A nanobody against the energy transducer TonB

The target was the energy transducer TonB from Dysgonomonas sp. BGC7, with this sequence: MTVEQMPSFPGGEAEMHKYIASNLKYPEKAKEEGIQGRVTVRFVVSKQGDITNTVILRGIDPECDKEVVRMLKSMPRWIPGSQDGKTVPVYYTIPIIFKLNN

The starting nanobody, numbered sequentially rather than by an antibody scheme, was: QVQLVESGGGLVQAGGSLRLSCAASGSLSSNYLRGWYRQAPGKERELVAAITSRGYINYADSVKGRFTISRDNAKNTVYLQMNSLKPEDTAVYYCNFEDISHPNYLVGEYGYWGKGTPVTVSS

The predicted pose of the binder on its target:
Amino acid sequence: MTVEQMPSFPGGEAEMHKYIASNLKYPEKAKEEGIQGRVTVRFVVSKQGDITNTVILRGIDPECDKEVVRMLKSMPRWIPGSQDGKTVPVYYTIPIIFKLNN
Amino acid sequence: QVQLVESGGGLVQAGGSLRLSCAASGSLSSNYLRGWYRQAPGKERELVAAITSRGYINYADSVKGRFTISRDNAKNTVYLQMNSLKPEDTAVYYCNFEDISHPNYLVGEYGYWGKGTPVTVSS
């Protein structure tokens, strides 16, 4: 089955990246230990646009992984996916980057 | 196609333990998520524990420290060890296999479910 319209963050992918950059909190201990990397997270965008069923598919550190879940749950409601004019729930996977400047 | 066979449910007193098993057979993808969900009467089905093909594990907050997911790749079986059981753990427990090779997909498109195994925890 093909999803005609994929779900999206309000304002699109650029706004999603801006939200993540502004709202992801680097855990202090992970920062002190120099932990960096990509956390891959899968979640459902519901028929109502809510973020549910969050699962970490690849983690880097327990506190970083936990922060990814918290940050995703803080997001505003997404624009839901649709098929044949009806909203449908869609699994969505994104990377979340923890990077230290210099 | 993937076939899932669950076992290990039953009646147990609070504080007790149960071990659930879920054997998988068929055309198993190499990039998967396997786990256990539960559904109590009148409630939505909720994630309990899941393990990816690379070995990364997720637990619901309500079961952390009490439940342990593990696997035996030679038998294509995942296990849920449930310790310190509470009446609120009472539910039908379903095992799940999900092909996660696609980053975005319709819910239910690449997933398989067991029939469910009832767990009742009496006080």

All structures and effects on binding were computed, not measured.

The first mutant was Y56L+P103L. In the binder's CDR2, Y56 had packed against target I56 and G59 and hydrogen-bonded to D65, while P103 in CDR3 had made backbone hydrogen bonds to target T93. The pair was predicted to be tolerated, with no clear gain, and was not kept. L56 lay against target I56, L57 and R58 but lost the bond to D65, and L103 added packing on T93. Gains and losses may have cancelled.

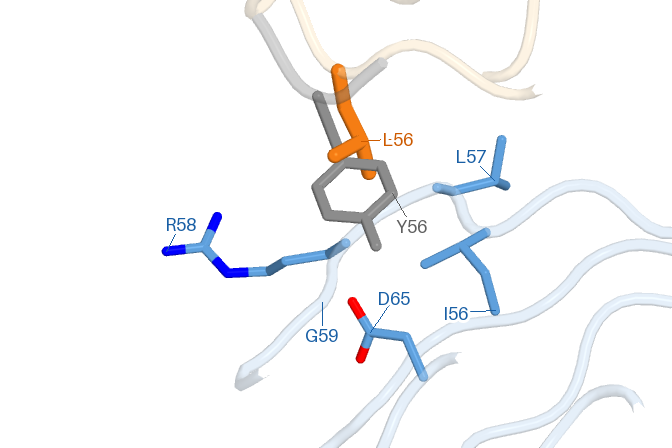
Y56L beside target I56, L57, R58, G59 and D65, with the old side chain in gray, the new one in orange and target residues in blue. Throughout, dashed lines are the polar contacts of just the one model drawn; the text follows the consensus of the predictions, so the two can differ.

N58I replaced a CDR2 asparagine that had rested on target V55 and I56 and hydrogen-bonded to the backbone of I56. This mutant was predicted to bind worse than the starting design. Isoleucine only grazed those residues and had no polar group for the backbone. Although the neighbouring side chains were hydrophobic, the site seemed to call for a hydrogen bond to the target's strand.

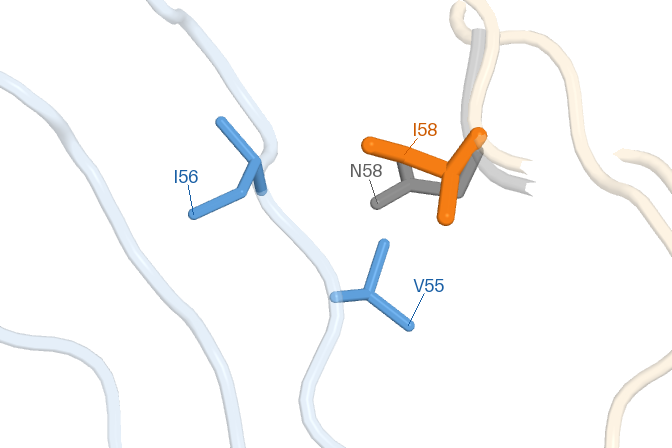
N58I beside target V55 and I56.

N58M+E98D changed the same asparagine along with CDR3 residue E98, which had formed a salt bridge with target R42 and both packed on and hydrogen-bonded to Y91. The predicted effect was negative. M58 kept the packing on V55 and I56 without the backbone bond, and the shorter D98 kept its polar contacts without the packing on Y91. Either loss could have been responsible.

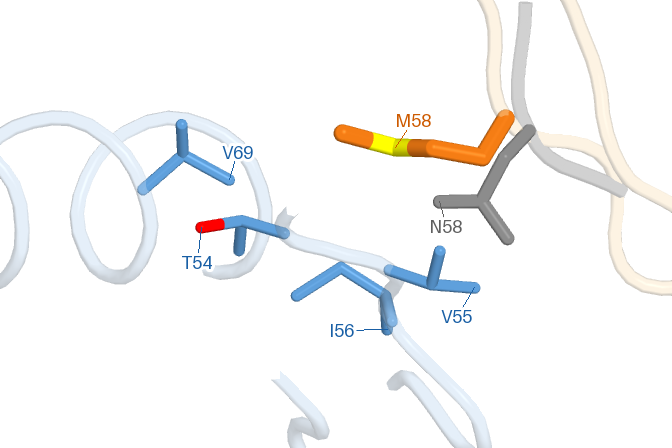
N58M with target T54, V55, I56 and V69.

In CDR3, N104S shortened a residue that had touched target M6 and Y92 and hydrogen-bonded to the backbone of T93. The mutant was predicted to bind about as well as the starting design, which remained in place. Serine retained only the contact with Y92, suggesting that a small, neutral side chain could manage without the others.

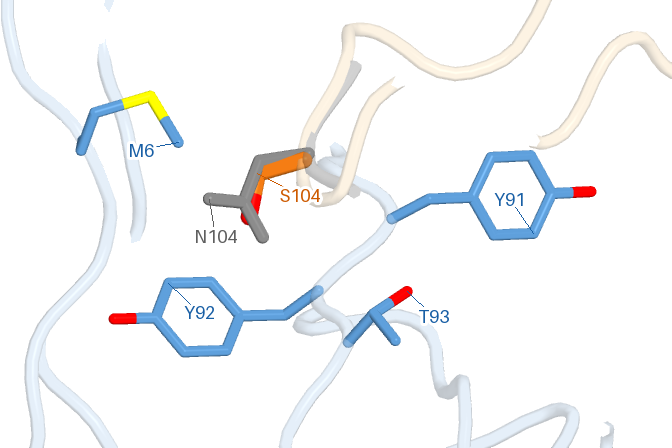
N104S with target M6, Y91, Y92 and T93.

L33D put an acidic group in CDR1, where leucine had packed against target V55. It was predicted to be severely damaging. The complex could not be modelled with confidence, so no new contacts could be assigned. A carboxylate is costly to strip of water, and a valine would have offered it nothing in return.

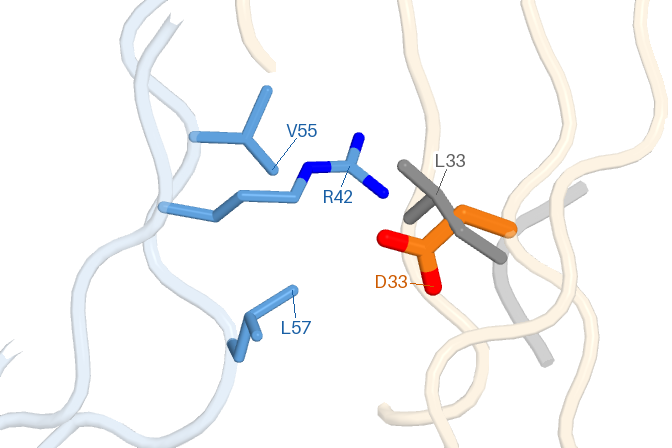
L33D with target R42, V55 and L57.

N104D exchanged the binder's amide beside target M6, Y92 and the T93 backbone for a carboxylate of similar shape. The mutant was predicted to bind worse, and its placement on the target was uncertain. Since serine had been tolerated without the hydrogen bond to T93, the added negative charge was a likelier cause than the loss of that bond.

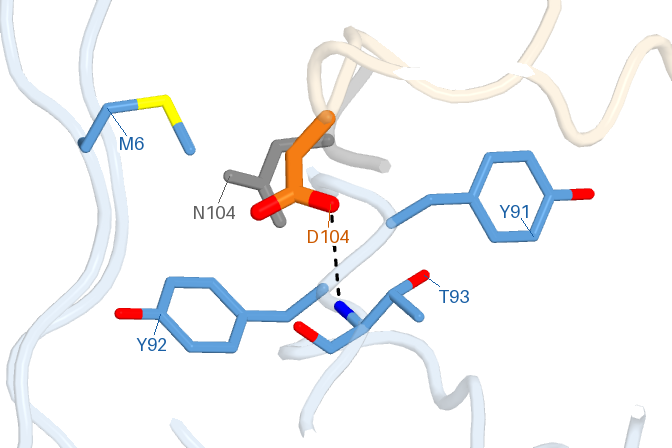
N104D with target M6, Y91, Y92 and T93.

N58V+Y105W combined an edit at the asparagine bonded to target I56 with one in CDR3. There, Y105 had packed on target Y91, paired with its backbone and hydrogen-bonded to R42. The predicted effect was strongly negative, and no reliable arrangement of the complex emerged. Valine could not supply the amide's hydrogen bond, and tryptophan may have been too bulky, but their contributions could not be separated.

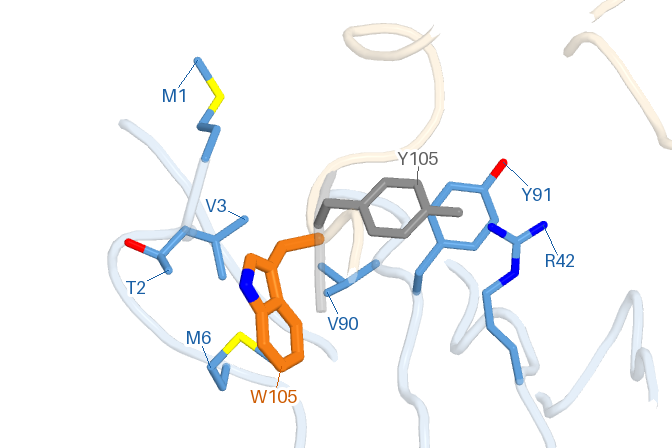
Y105W with target M1, T2, V3, M6, R42, V90 and Y91.

Y105L, made alone, removed the binder's aromatic ring from target Y91 and its hydroxyl from R42. This edit was predicted to be damaging. Leucine kept the backbone pairing with Y91 but packed against target T2 and M6 instead. Nearby, binder E98 lost its packing on Y91, and P103 its backbone pairing with T93. The tyrosine probably helped to seat the surrounding loop as well as making its own contacts.

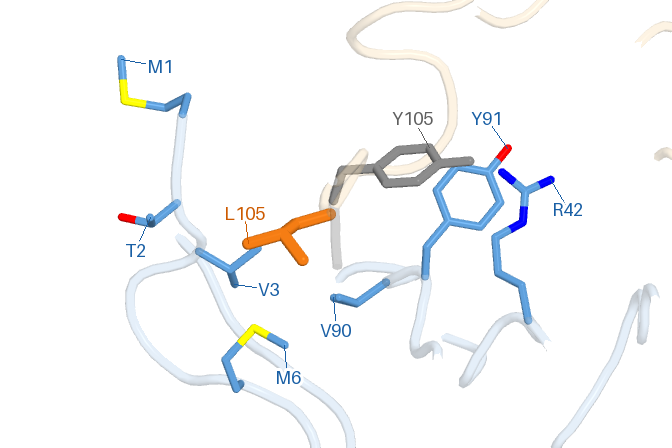
Y105L with target M1, T2, V3, M6, R42, V90 and Y91.

Y56N+G108N altered the CDR2 tyrosine that had reached target I56, G59 and D65, and a CDR3 glycine that had only brushed target Y91. The mutant was predicted to bind worse. N56 made only faint contact with target residues 56 to 59, and N108 found no stable partner. Binder P103 and E109 also lost their hydrogen bonds to the target. Removal of the ring, reduced freedom in the CDR3 backbone, or both might have been the cause.

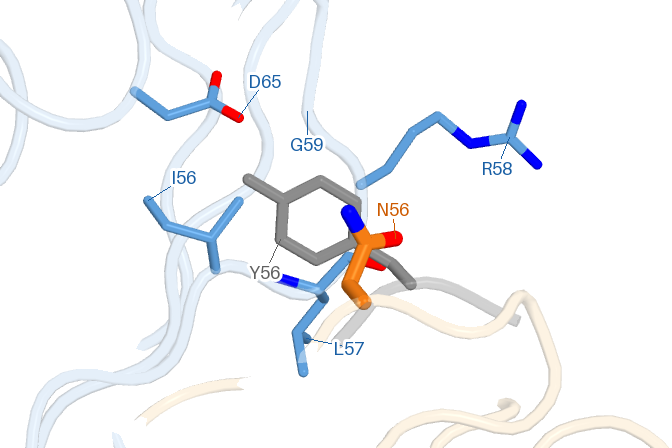
Y56N with target I56, L57, R58, G59 and D65.

P103L was then made by itself in the starting design, where the proline had met target T93 through backbone hydrogen bonds. It was predicted to be advantageous, and this mutant became the best design so far. Leucine preserved those bonds and added packing against T93, which plausibly explained the gain. The result also suggested that Y56L had offset this benefit in the first mutant.

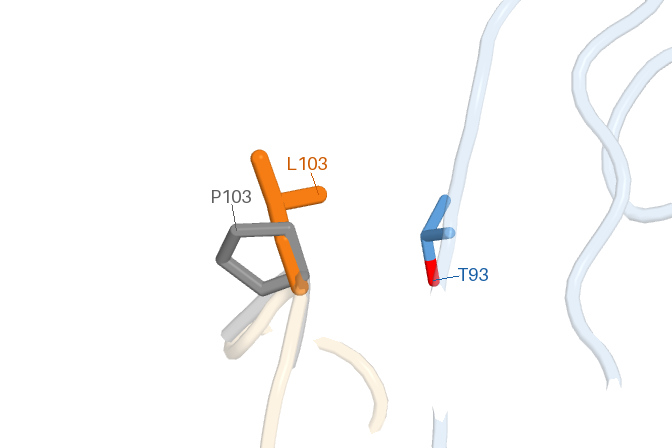
P103L beside target T93.

L103V shortened the new leucine, which both packed on target T93 and bonded to it through the backbone. The mutant was predicted to bind worse than the best design so far. Valine made the same kinds of contact, so these did not explain the difference. Its shorter, beta-branched side chain may have fitted less closely.

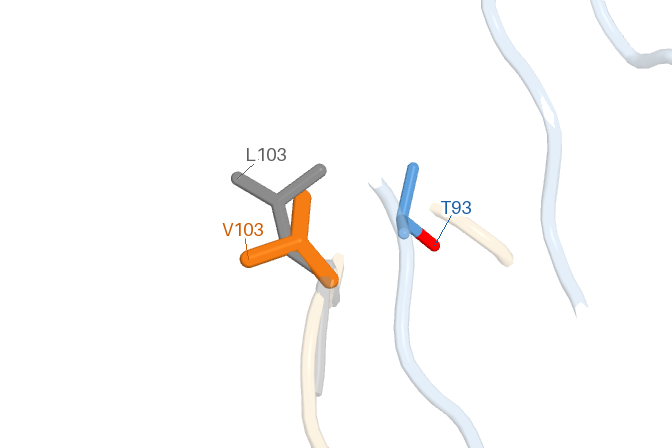
L103V beside target T93.

V107F enlarged a CDR3 valine that had nestled among target V44, P89, V90 and Y91 and paired with the backbone of P89. The predicted effect was large and negative. Phenylalanine retained the backbone bond and most of the packing but lost contact with V90. The site probably had room for a compact hydrophobic group and accommodated a ring poorly.

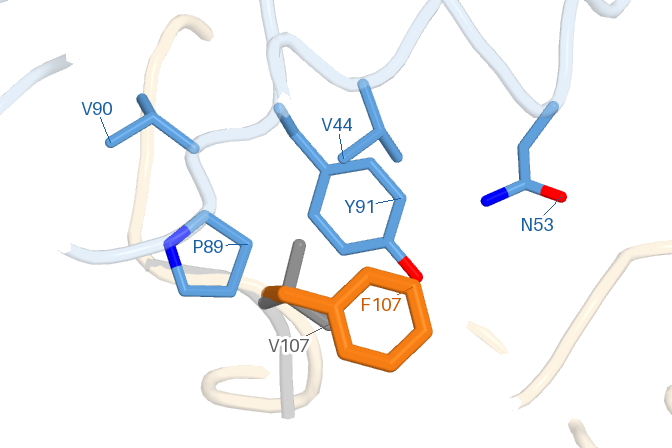
V107F with target V44, N53, P89, V90 and Y91.

L103F placed an aromatic ring where the binder's leucine had packed and hydrogen-bonded at target T93. It was predicted to be damaging relative to the leucine. F103 still packed on T93 and kept a hydrogen bond to it, but the backbone-to-backbone pairing disappeared. The larger side chain may have pushed the loop away from the target's strand.

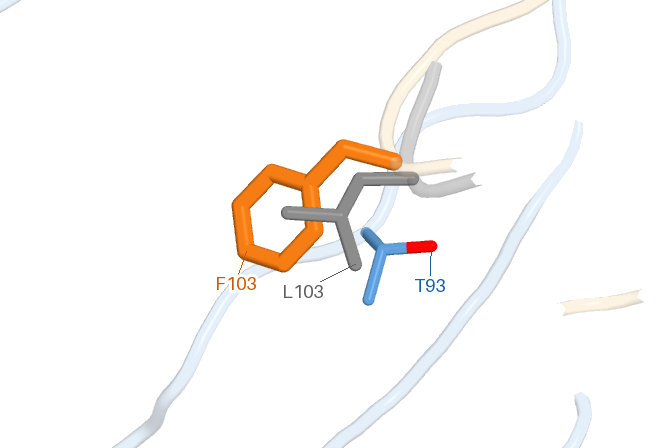
L103F beside target T93.

L103Y replaced the same leucine, beside target T93, with a ring bearing a hydroxyl. This mutant was also predicted to bind worse. Like phenylalanine, tyrosine packed on T93 but lost the pairing between backbones, and its hydroxyl found no partner. Together with valine, the aromatic edits pointed to a narrow preference in size and shape.

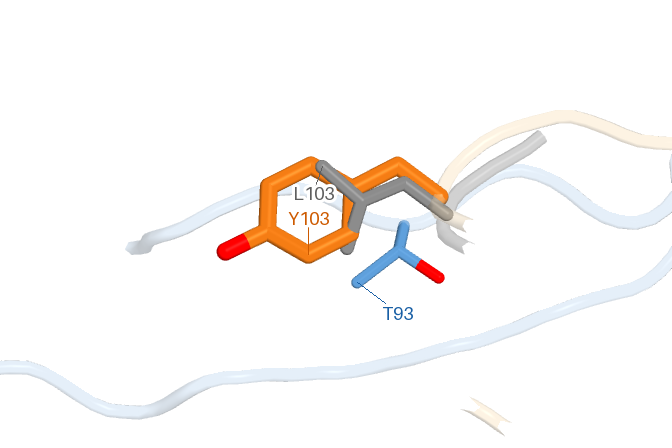
L103Y beside target T93.

N58Y+E98Q changed the binder asparagine on target V55 and I56, along with the glutamate, which in the best design so far simply packed on target Y91. The mutant was predicted to bind far worse. Y58 lay against target T54 and V55, giving up I56 and its backbone bond, while Q98 made only glancing contact with R42 and Y91. Bulk at position 58 and the loss of negative charge near R42 were both plausible causes.

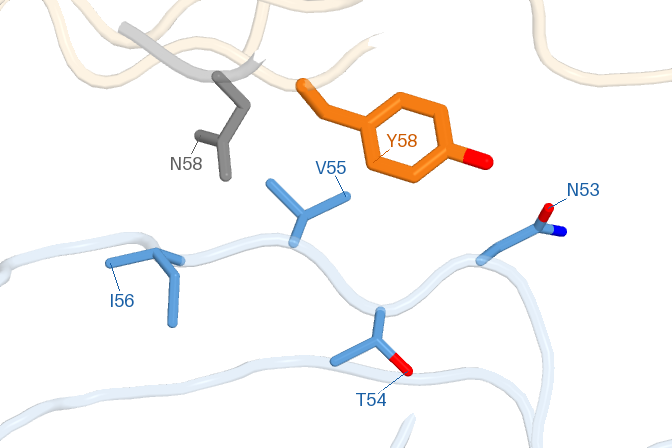
N58Y with target N53, T54, V55 and I56.

L106P+E109A edited the later part of CDR3. In the best design so far, L106 had packed on target V88, and E109 had touched target M1 and hydrogen-bonded to its backbone. The predicted effect was positive, and both edits were carried forward. P106 packed on target V3, A109 had no persistent contact, and binder L33 gained packing on target L57. Proline may have stiffened the loop between Y105 and V107 in a useful shape, but neither edit was tested alone.

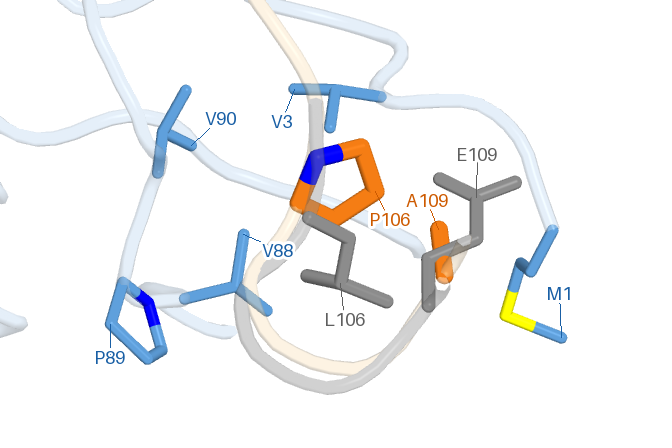
L106P+E109A with target M1, V3, V88, P89 and V90.

N58M was made alone in this new background, where the asparagine still packed on target V55 and I56 and bonded to the I56 backbone. The mutant was predicted to bind worse and was set aside. Methionine preserved the packing but not the hydrogen bond, which strengthened the inference that hydrophobic contact could not substitute for it.

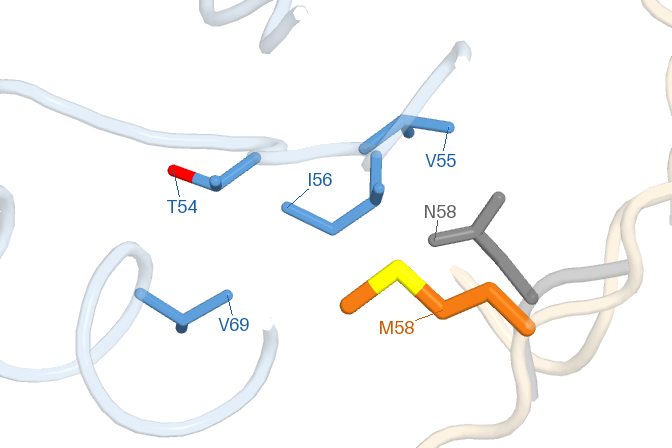
N58M with target T54, V55, I56 and V69.

The best design overall carried P103L+L106P+E109A. It was predicted to bind far better than the starting nanobody, although confidence in its modelled interface was moderate. Its sequence was: QVQLVESGGGLVQAGGSLRLSCAASGSLSSNYLRGWYRQAPGKERELVAAITSRGYINYADSVKGRFTISRDNAKNTVYLQMNSLKPEDTAVYYCNFEDISHLNYPVGAYGYWGKGTPVTVSS

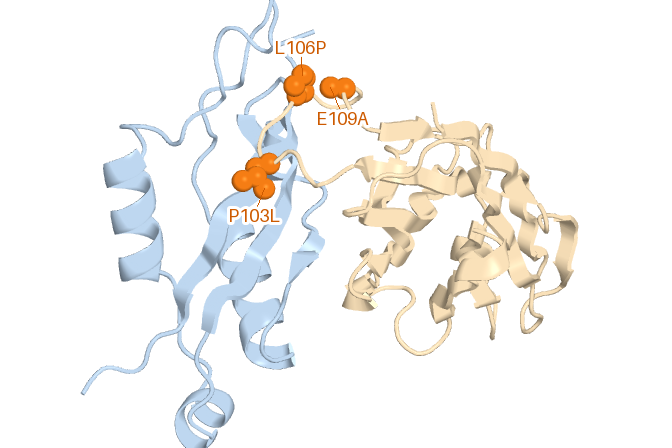
The whole final complex, with the target in pale blue, the binder in pale orange and the side chains that differ from the start as orange spheres.

The predictions favored a binder that engaged two stretches of TonB. Along target P89 to T93, CDR3 residues 103, 105 and 107 paired with the backbone, and each had a preferred side chain: leucine at 103 against T93, tyrosine at 105 against Y91, and a compact valine at 107 beside V44. Binder position 104 accepted neutral asparagine or serine. Proline at 106 and alanine at 109 were favored as a pair, and E98 remained against target Y91, though it was never edited alone.

Along target V55 to G59, the predictions favored hydrophobic leucine at binder position 33 and an asparagine at 58 able to hydrogen-bond to the I56 backbone. Tyrosine at binder position 56, reaching target D65, also appeared preferable, on less direct evidence. They argued against aspartate at binder positions 33 and 104, hydrophobic replacements at 58, valine at 103, leucine at 105, and aromatic rings at 103 and 107.